# Shaping a minibinder against pyridoxamine 5'-phosphate oxidase

The starting design is a 64-residue minibinder that lays a strand, adjoining loops and its second helix against pyridoxamine 5'-phosphate oxidase. All structures and binding outcomes here are computed, not measured.

Target: MKKLDTTKLTDEQIEFFNSHLPYMATVNANGVPQVGPKASLKAIDASTIQYLEKTKSTAYANLKNGSVAAIVVADVPTHKAFRVLGHAEIHEGDDYAKKIVSGTDTPEAFVVNIKIEEIDA

Starting binder: MTVDEAIEKFKEYFKEEEEKGIFDVDFSPIKSLDELEILLRLAKNAAKGDAKKAEEDIDEFFNN

The two are predicted to dock like this:
């Protein structure tokens, strides 16, 4: 993968992101990584990946402590993949979060916006 | 092997890392061997402190 000269996703990259299972990696203050699938991760515009934080687990604690988020999507049959790097803008039950989670199965979820800082493709 | 069988082997393989809080993985979104393979590749990189043991056991699991 190579770092792109833009921090904006193309429409094709948005469609690719939103049609594959995303995986997110974070690190704690000691450099210990956590990685896992995050099915609710969605590219909501060219600059923002959003997910609903339901479990408030290790990944969330890492983001809240200032960890970078590394998010990858891949299509194994075609060997196509790209990665985004960014940091979290966290919405814990504020007016923004309530508007997004209202009417969902998890209205208590926190909303996490990953603001894209780097795209590797 | 089935996706569920592969997930159970993945969990056993990383049991010590999970108990130490290194992996906190929700497997419910994983519906295919391809999706699990992506997670496995990412987990090998994340477990570099234990990478020698993890790589040997993972390579045997998926290549044999």
């Amino acid at each position: 993968m190579k770092k792109l000269d833009t921090t904006k996703l193309t429409d094709e990259q948005i469609e690719f992101f939103n049609s594959h299972l995303p995986y997110m990696a974070t690190v704690n203050a000691n450099g210990v990584p956590q990685v896992g699938p995050k099915a609710s991760l969605k590219a909501i515009d060219a600059s923002t990946i959003q997910y609903l934080e339901k479990t408030k687990s290790t990944a969330y604690a890492n983001l809240k402590n200032g960890s970078v988020a590394a998010i990858v999507v891949a299509d194994v049959p075609t060997h196509k993949a790209f990665r985004v790097l960014g940091h979290a803008e966290i919405h814990e039950g504020d007016d923004y979060a309530k508007k997004i989670v209202s009417g969902t199965d998890t209205p208590e979820a926190f909303v996490v916006n990953i603001k894209i800082e780097e795209i590797d493709a | 092997m089935t996706v569920d069988e592969a997930i159970e082997k993945f969990k056993e393989y990383f049991k010590e890392e999970e108990e130490k809080g290194i992996f906190d993985v929700d497997f419910s979104p994983i519906k295919s061997l391809d999706e699990l393979e992506i997670l496995l590749r990412l987990a090998k990189n994340a477990a570099k402190g234990d990478a020698k043991k993890a790589e040997e056991d993972i390579d045997e699991f998926f290549n044999n």

The binder's Ile38, Leu39 and Leu42 gather around target Tyr23, on a largely nonpolar surface that includes target Val35, Pro37, Val72 and Ala74. On the binder's strand, Asp24 supplies hydrogen bonds. Every mutation is made in the binder, on the best design so far.

## 1. Phe23His, Val25Ala, Leu39Lys

Phe23 rests on target Val35, Val25 grazes target Val35 through Pro37, and Leu39 covers target Tyr23 and Pro37. Under these mutations, predicted binding is far worse. No reliable pose emerges. All three reduce hydrophobicity, and burying lysine's charge is probably costly.

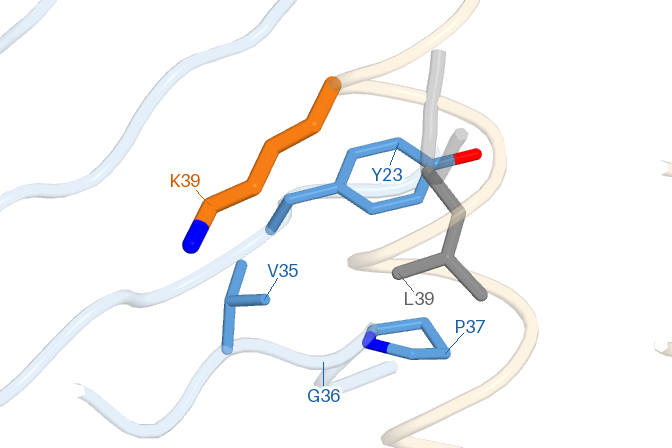
Leu39Lys overlaid on the earlier pose, with the old side chain gray, the new one orange and target Tyr23, Val35, Gly36 and Pro37 blue. These views use one predicted model apiece and draw its polar contacts as dashes; the text goes by what most predictions agree on, which may be fewer bonds.

## 2. Asp24Glu, Leu42Val

Asp24 hydrogen-bonds to target Gln34 and Thr58, while Leu42 meets target Tyr23, Val35 and Val72. Against the best design so far, this pair is predicted to bind more weakly. Its placement is uncertain, so the contacts cannot implicate either mutation.

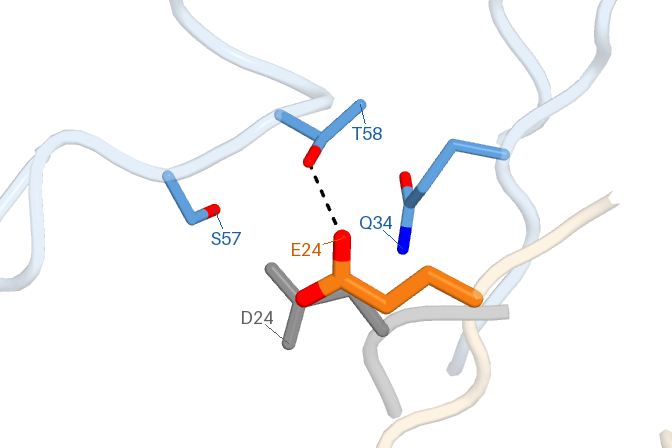
Asp24Glu beside target Gln34, Ser57 and Thr58.

## 3. Ile30Met, Asp34Glu, Ala43Gly

Loop residue Ile30 touches target Pro37; on the helix, Asp34 meets target Val76 and Ala43 skims target Val35. If the binder takes on these mutations, its engagement will likely be severely impaired. No dependable pose results. Glycine may loosen the helix, though its effect is not isolated.

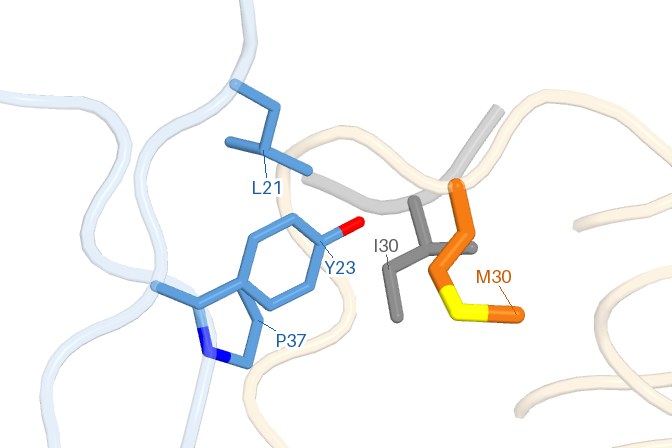
Ile30Met overlaid on the earlier pose, near target Leu21, Tyr23 and Pro37.

## 4. Ile22Leu, Ala46Val

Loop residue Ile22 brushes target Val32 through Gln34, and helical Ala46 sits on target Pro33. This variant's affinity is estimated to be close to that of the best design so far. Both new residues also reach target Val35, apparently to little benefit, and neither is kept.

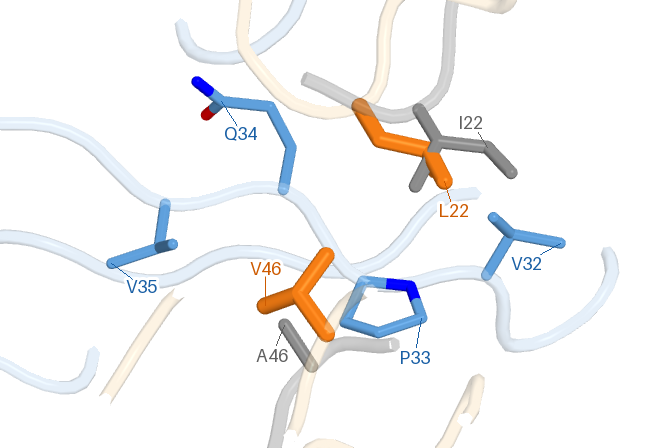
Ile22Leu and Ala46Val along target Val32 through Val35.

## 5. Val25Met, Leu42Pro

Val25 lightly touches target Val35 through Pro37, and Leu42 nestles among target Tyr23, Val35 and Val72. These mutations within the binding region strongly disfavor predicted binding. The pose is unresolved. Proline lacks the backbone hydrogen a helix needs, making it the likelier cause.

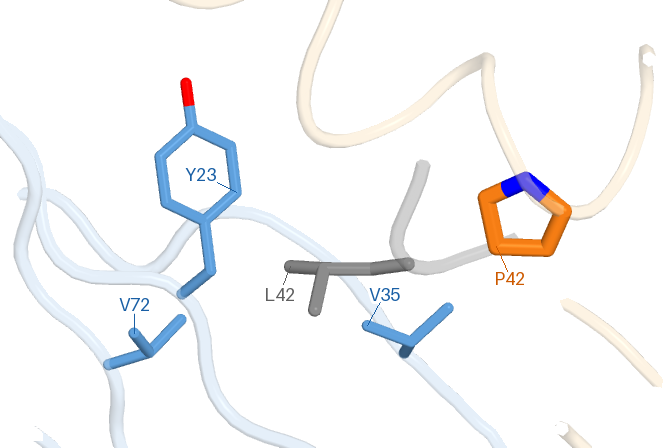
Leu42Pro overlaid on the earlier pose, near target Tyr23, Val35 and Val72.

## 6. Pro29Phe, Asp34Phe

Loop residue Pro29 lies against target Leu21, Pro37 and Ala39, and Asp34 against target Val76. The two phenylalanines are expected to leave the binder binding far less tightly. No convincing pose forms; perhaps one or both rings are too bulky.

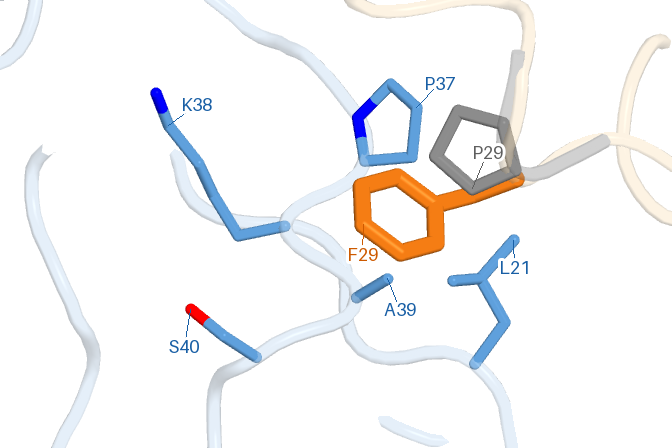
Pro29Phe overlaid on the earlier pose, near target Leu21, Pro37 and Ala39.

## 7. Ile22Arg, Phe23Ile, Ser28Glu

In the binder's loops, Ile22 brushes target Val32 through Gln34, Phe23 rests on target Val35, and Ser28 has no lasting partner. Under these mutations, predicted binding is better, and all three are carried forward.

Ile23 sits on target Pro33, while Arg22 and Glu28 make only glancing contacts. Asp24 trades its hydrogen bond to target Gln34 for packing, and pairs backbone to backbone with target Pro33 and Val35. Binder Pro29 leaves target Leu21 and Ala39. The strand pairing plausibly explains the gain, but no single mutation can claim it.

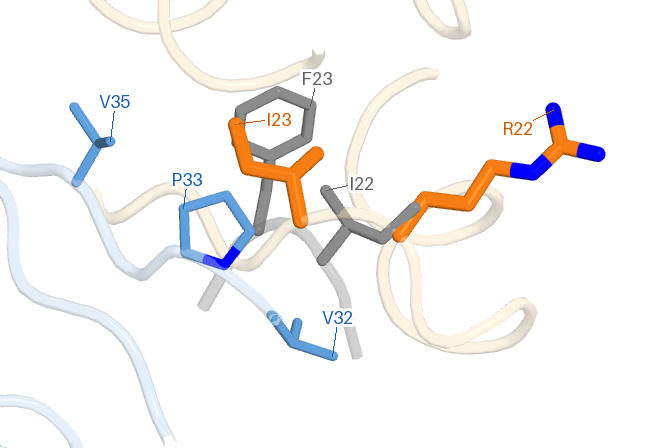
Ile22Arg and Phe23Ile near target Val32, Pro33 and Val35, with the old binder overlaid on the new pose.

## 8. Asp24Glu, Lys52Glu

Asp24 pairs with target Pro33 and Val35 and leans on target Gln34; Lys52, in the third helix, makes no steady contact. Against the best design so far, predicted binding is stronger, and both mutations stay.

Glu24 keeps those contacts and adds packing and a hydrogen bond to target Thr58, probably through its longer reach. Glu52 stays off the interface, though its charge could contribute. Asp24Glu also appears in the weaker variant 2, so context seems to matter.

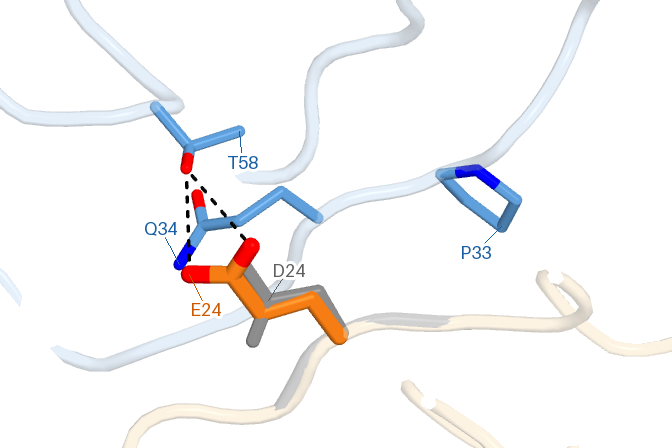
Asp24Glu beside target Pro33, Gln34 and Thr58.

## 9. Asp26Glu, Asp34Met, Ile38Met

Strand residue Asp26 pairs with the backbone of target Val35, Asp34 meets target Val76, and Ile38 contacts target Tyr23, Ala74 and Val76. If the binder takes on these mutations, its engagement will likely be greatly impaired. No trustworthy pose emerges. Flexible methionine may fill the space of branched Ile38 poorly, but any of the three could be responsible.

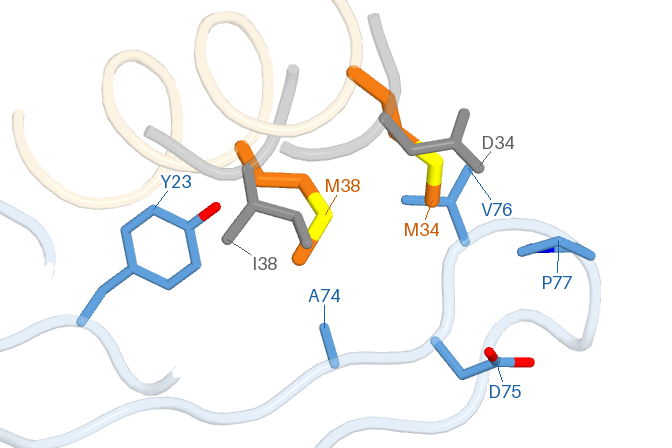
Ile38Met and Asp34Met overlaid on the earlier pose, near target Tyr23, Ala74 and Val76.

## 10. Glu24Asp, Glu35Gly, Ala46Ser

Glu24 engages target Pro33 through Val35 and Thr58, helical Glu35 contacts target Leu21 and Tyr23, and Ala46 sits on target Pro33. This variant's affinity is estimated to be far below that of the best design so far. Its placement is unclear. Shorter reach at 24, a floppier helix at 35 and added polarity at 46 could each hurt.

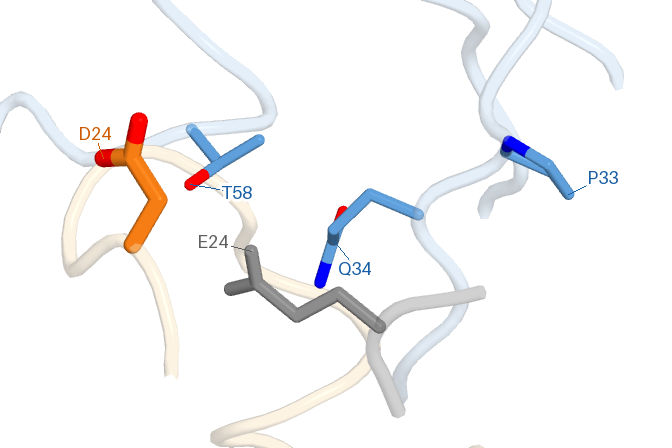
Glu24Asp overlaid on the earlier pose, near target Pro33, Gln34 and Thr58.

## 11. Gly21Trp, Ile23Leu

Loop residue Gly21 grazes target Val32, and Ile23 rests on target Pro33. These mutations within the binding region strongly disfavor predicted binding. Leu23 still meets target Pro33, while Trp21 finds no steady partner. The contacts hardly explain so large a loss; the loop may need glycine's flexibility.

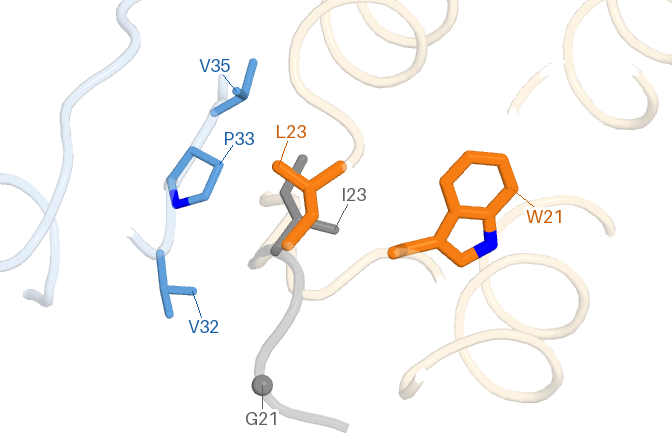
Ile23Leu and Gly21Trp near target Val32, Pro33 and Val35.

## 12. Pro29Gly, Glu35His

Pro29 lies on target Pro37, while Glu35 touches target Leu21 and makes a backbone hydrogen bond with target Tyr23. These mutations are expected to leave the binder binding more tightly, and both are kept.

His35 preserves both interactions, and Gly29 only brushes target Leu21. The contacts offer no clear explanation. A freer loop may settle better, or histidine may suit the nonpolar neighbor better than charged glutamate does.

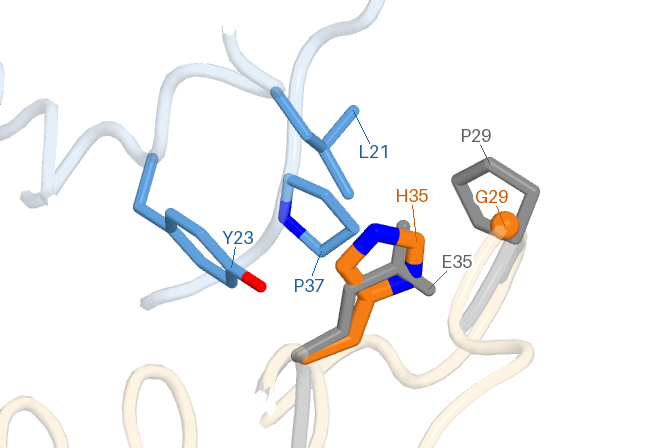
Glu35His and Pro29Gly near target Leu21, Tyr23 and Pro37.

## 13. His35Gln, Leu42Val

His35 contacts target Leu21 and Tyr23, and Leu42 now rests on target Tyr23 and Val35. Under these mutations, predicted binding is essentially unaffected, and neither is adopted. Gln35 retains histidine's contacts, while Val42 exchanges target Tyr23 for Val72. The helix seems to tolerate a smaller nonpolar residue here, although Leu42Val is also part of the weaker variant 2.

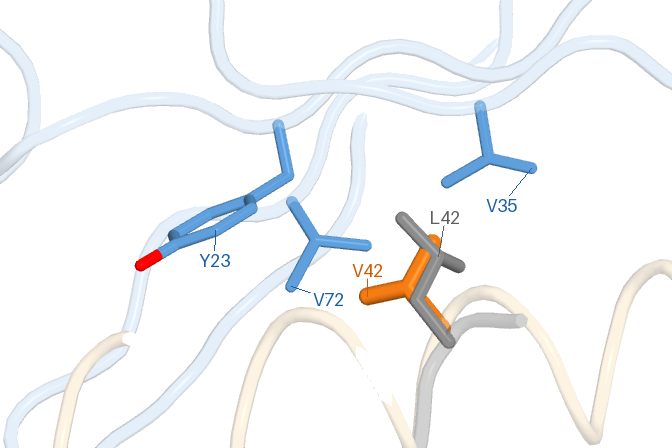
Leu42Val among target Tyr23, Val35 and Val72.

## 14. Glu17Pro, Val25Ile, Gly49Leu

Val25 skims target Val35; Glu17 in the first helix and Gly49 in a loop have no stable target contact. Against the best design so far, predicted binding is far weaker. The pose is unreliable. Putting proline in a helix or removing a loop glycine may disturb the binder's own fold.

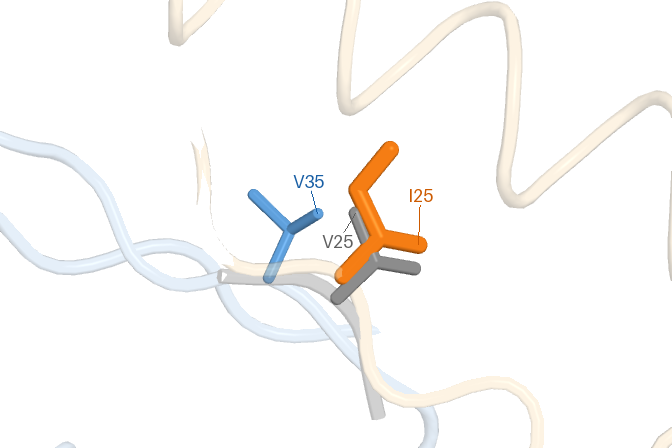
Val25Ile beside target Val35.

## 15. Gly29Tyr, Asp34Met

Gly29 brushes target Leu21, and Asp34 meets target Val76. If the binder takes on these mutations, its engagement will likely be sharply impaired. No credible pose results. As in variant 6, larger side chains at these two positions may crowd the interface.

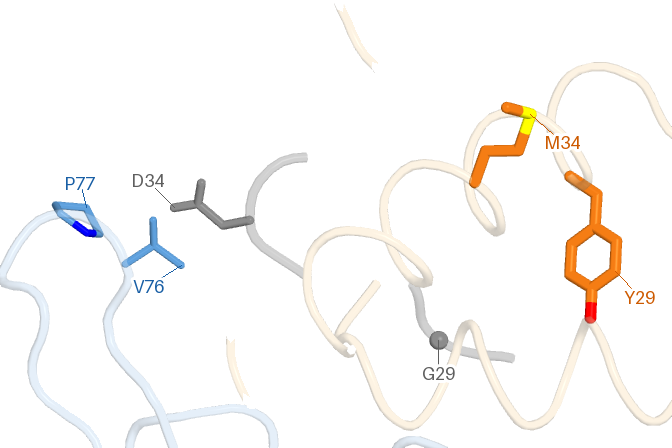
Asp34Met and Gly29Tyr overlaid on the earlier pose, with target Val76 and Pro77.

## 16. Gly29Asn, Ala43Gln

Gly29 and Ala43 lightly touch target Leu21 and Val35, respectively. This variant's affinity is estimated to be far lower than that of the best design so far.

The binder shifts: Asn29 meets target Ala39, and Gln43 has no steady partner. Arg22 pairs with target Val35, and Glu24 hydrogen-bonds to target Gln34 and Ser57. However, Ile23 leaves target Pro33, and the backbone bonds from Glu24 to target Pro33 and from Asp26 to target Val35 break. The new bonds apparently cannot replace the earlier strand pairing.

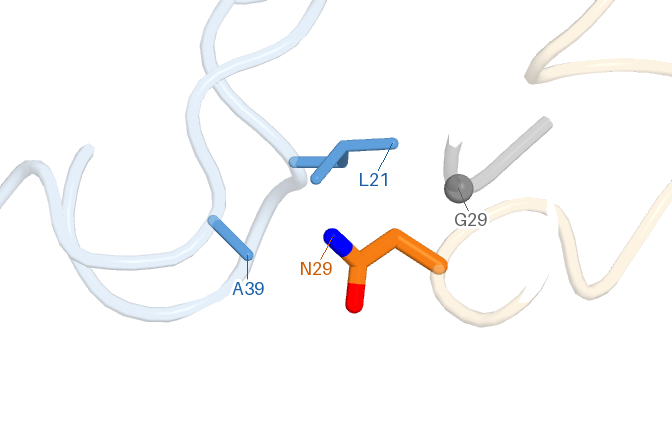
Gly29Asn near target Leu21 and Ala39.

## 17. Arg22Asn, Ala43Phe

Arg22 grazes target Val32 and Pro33, and Ala43 skims target Val35. These mutations within the binding region strongly disfavor predicted binding. The pose is undetermined. Phenylalanine may not fit at 43, though the loss of arginine could also matter.

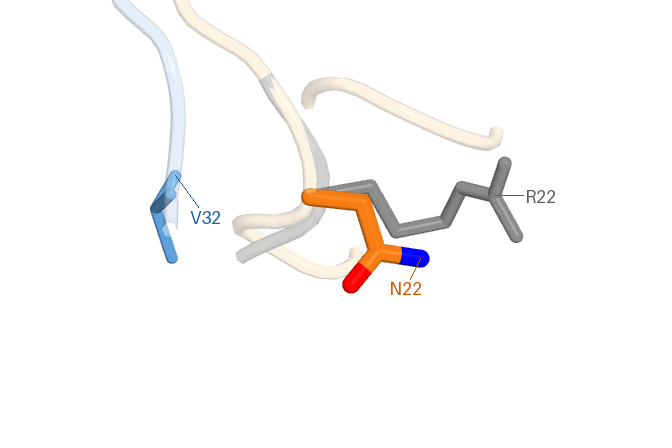
Arg22Asn beside target Val32.

## What this target wants from a binder

The best design overall is variant 12, which has a confidently modelled interface and is predicted to bind far better than the start. It carries Ile22Arg, Phe23Ile, Asp24Glu, Ser28Glu, Pro29Gly, Glu35His and Lys52Glu.

Final binder: MTVDEAIEKFKEYFKEEEEKGRIEVDFEGIKSLDHLEILLRLAKNAAKGDAEKAEEDIDEFFNN

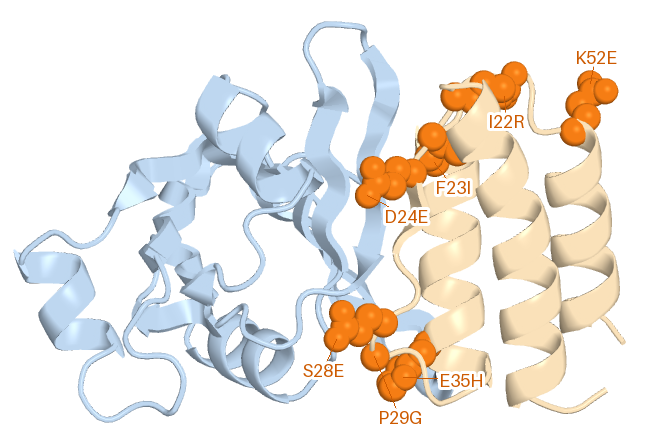
The final complex, with the target pale blue, the binder pale orange and side chains that differ from the start as orange spheres.

The predictions favor a binder strand that pairs with the target's backbone, joining Glu24 to target Pro33 and Val35, and Asp26 to target Val35. In this arrangement, glutamate at 24 is long enough to hydrogen-bond to target Thr58.

They also favor nonpolar side chains around that pairing. Binder Ile23 and Ala46 cover target Pro33, while binder Ile30, Ile38, Leu39 and Leu42 surround target Tyr23. Binder Asp34 rests on target Val76, and His35 on target Leu21, alongside a glycine at binder position 29. Glutamine at 35 together with valine at 42 serves about equally well.

The predictions argue against proline or glycine substitutions in the binder's helices, charge at 39, aromatic bulk at 29, and replacing Gly21, Asp34, Ala43 or Gly49. Each caution comes from variants with several mutations, so each remains an inference. Overall, they favor keeping the strand aligned and the second helix intact, with its aliphatic face against the target.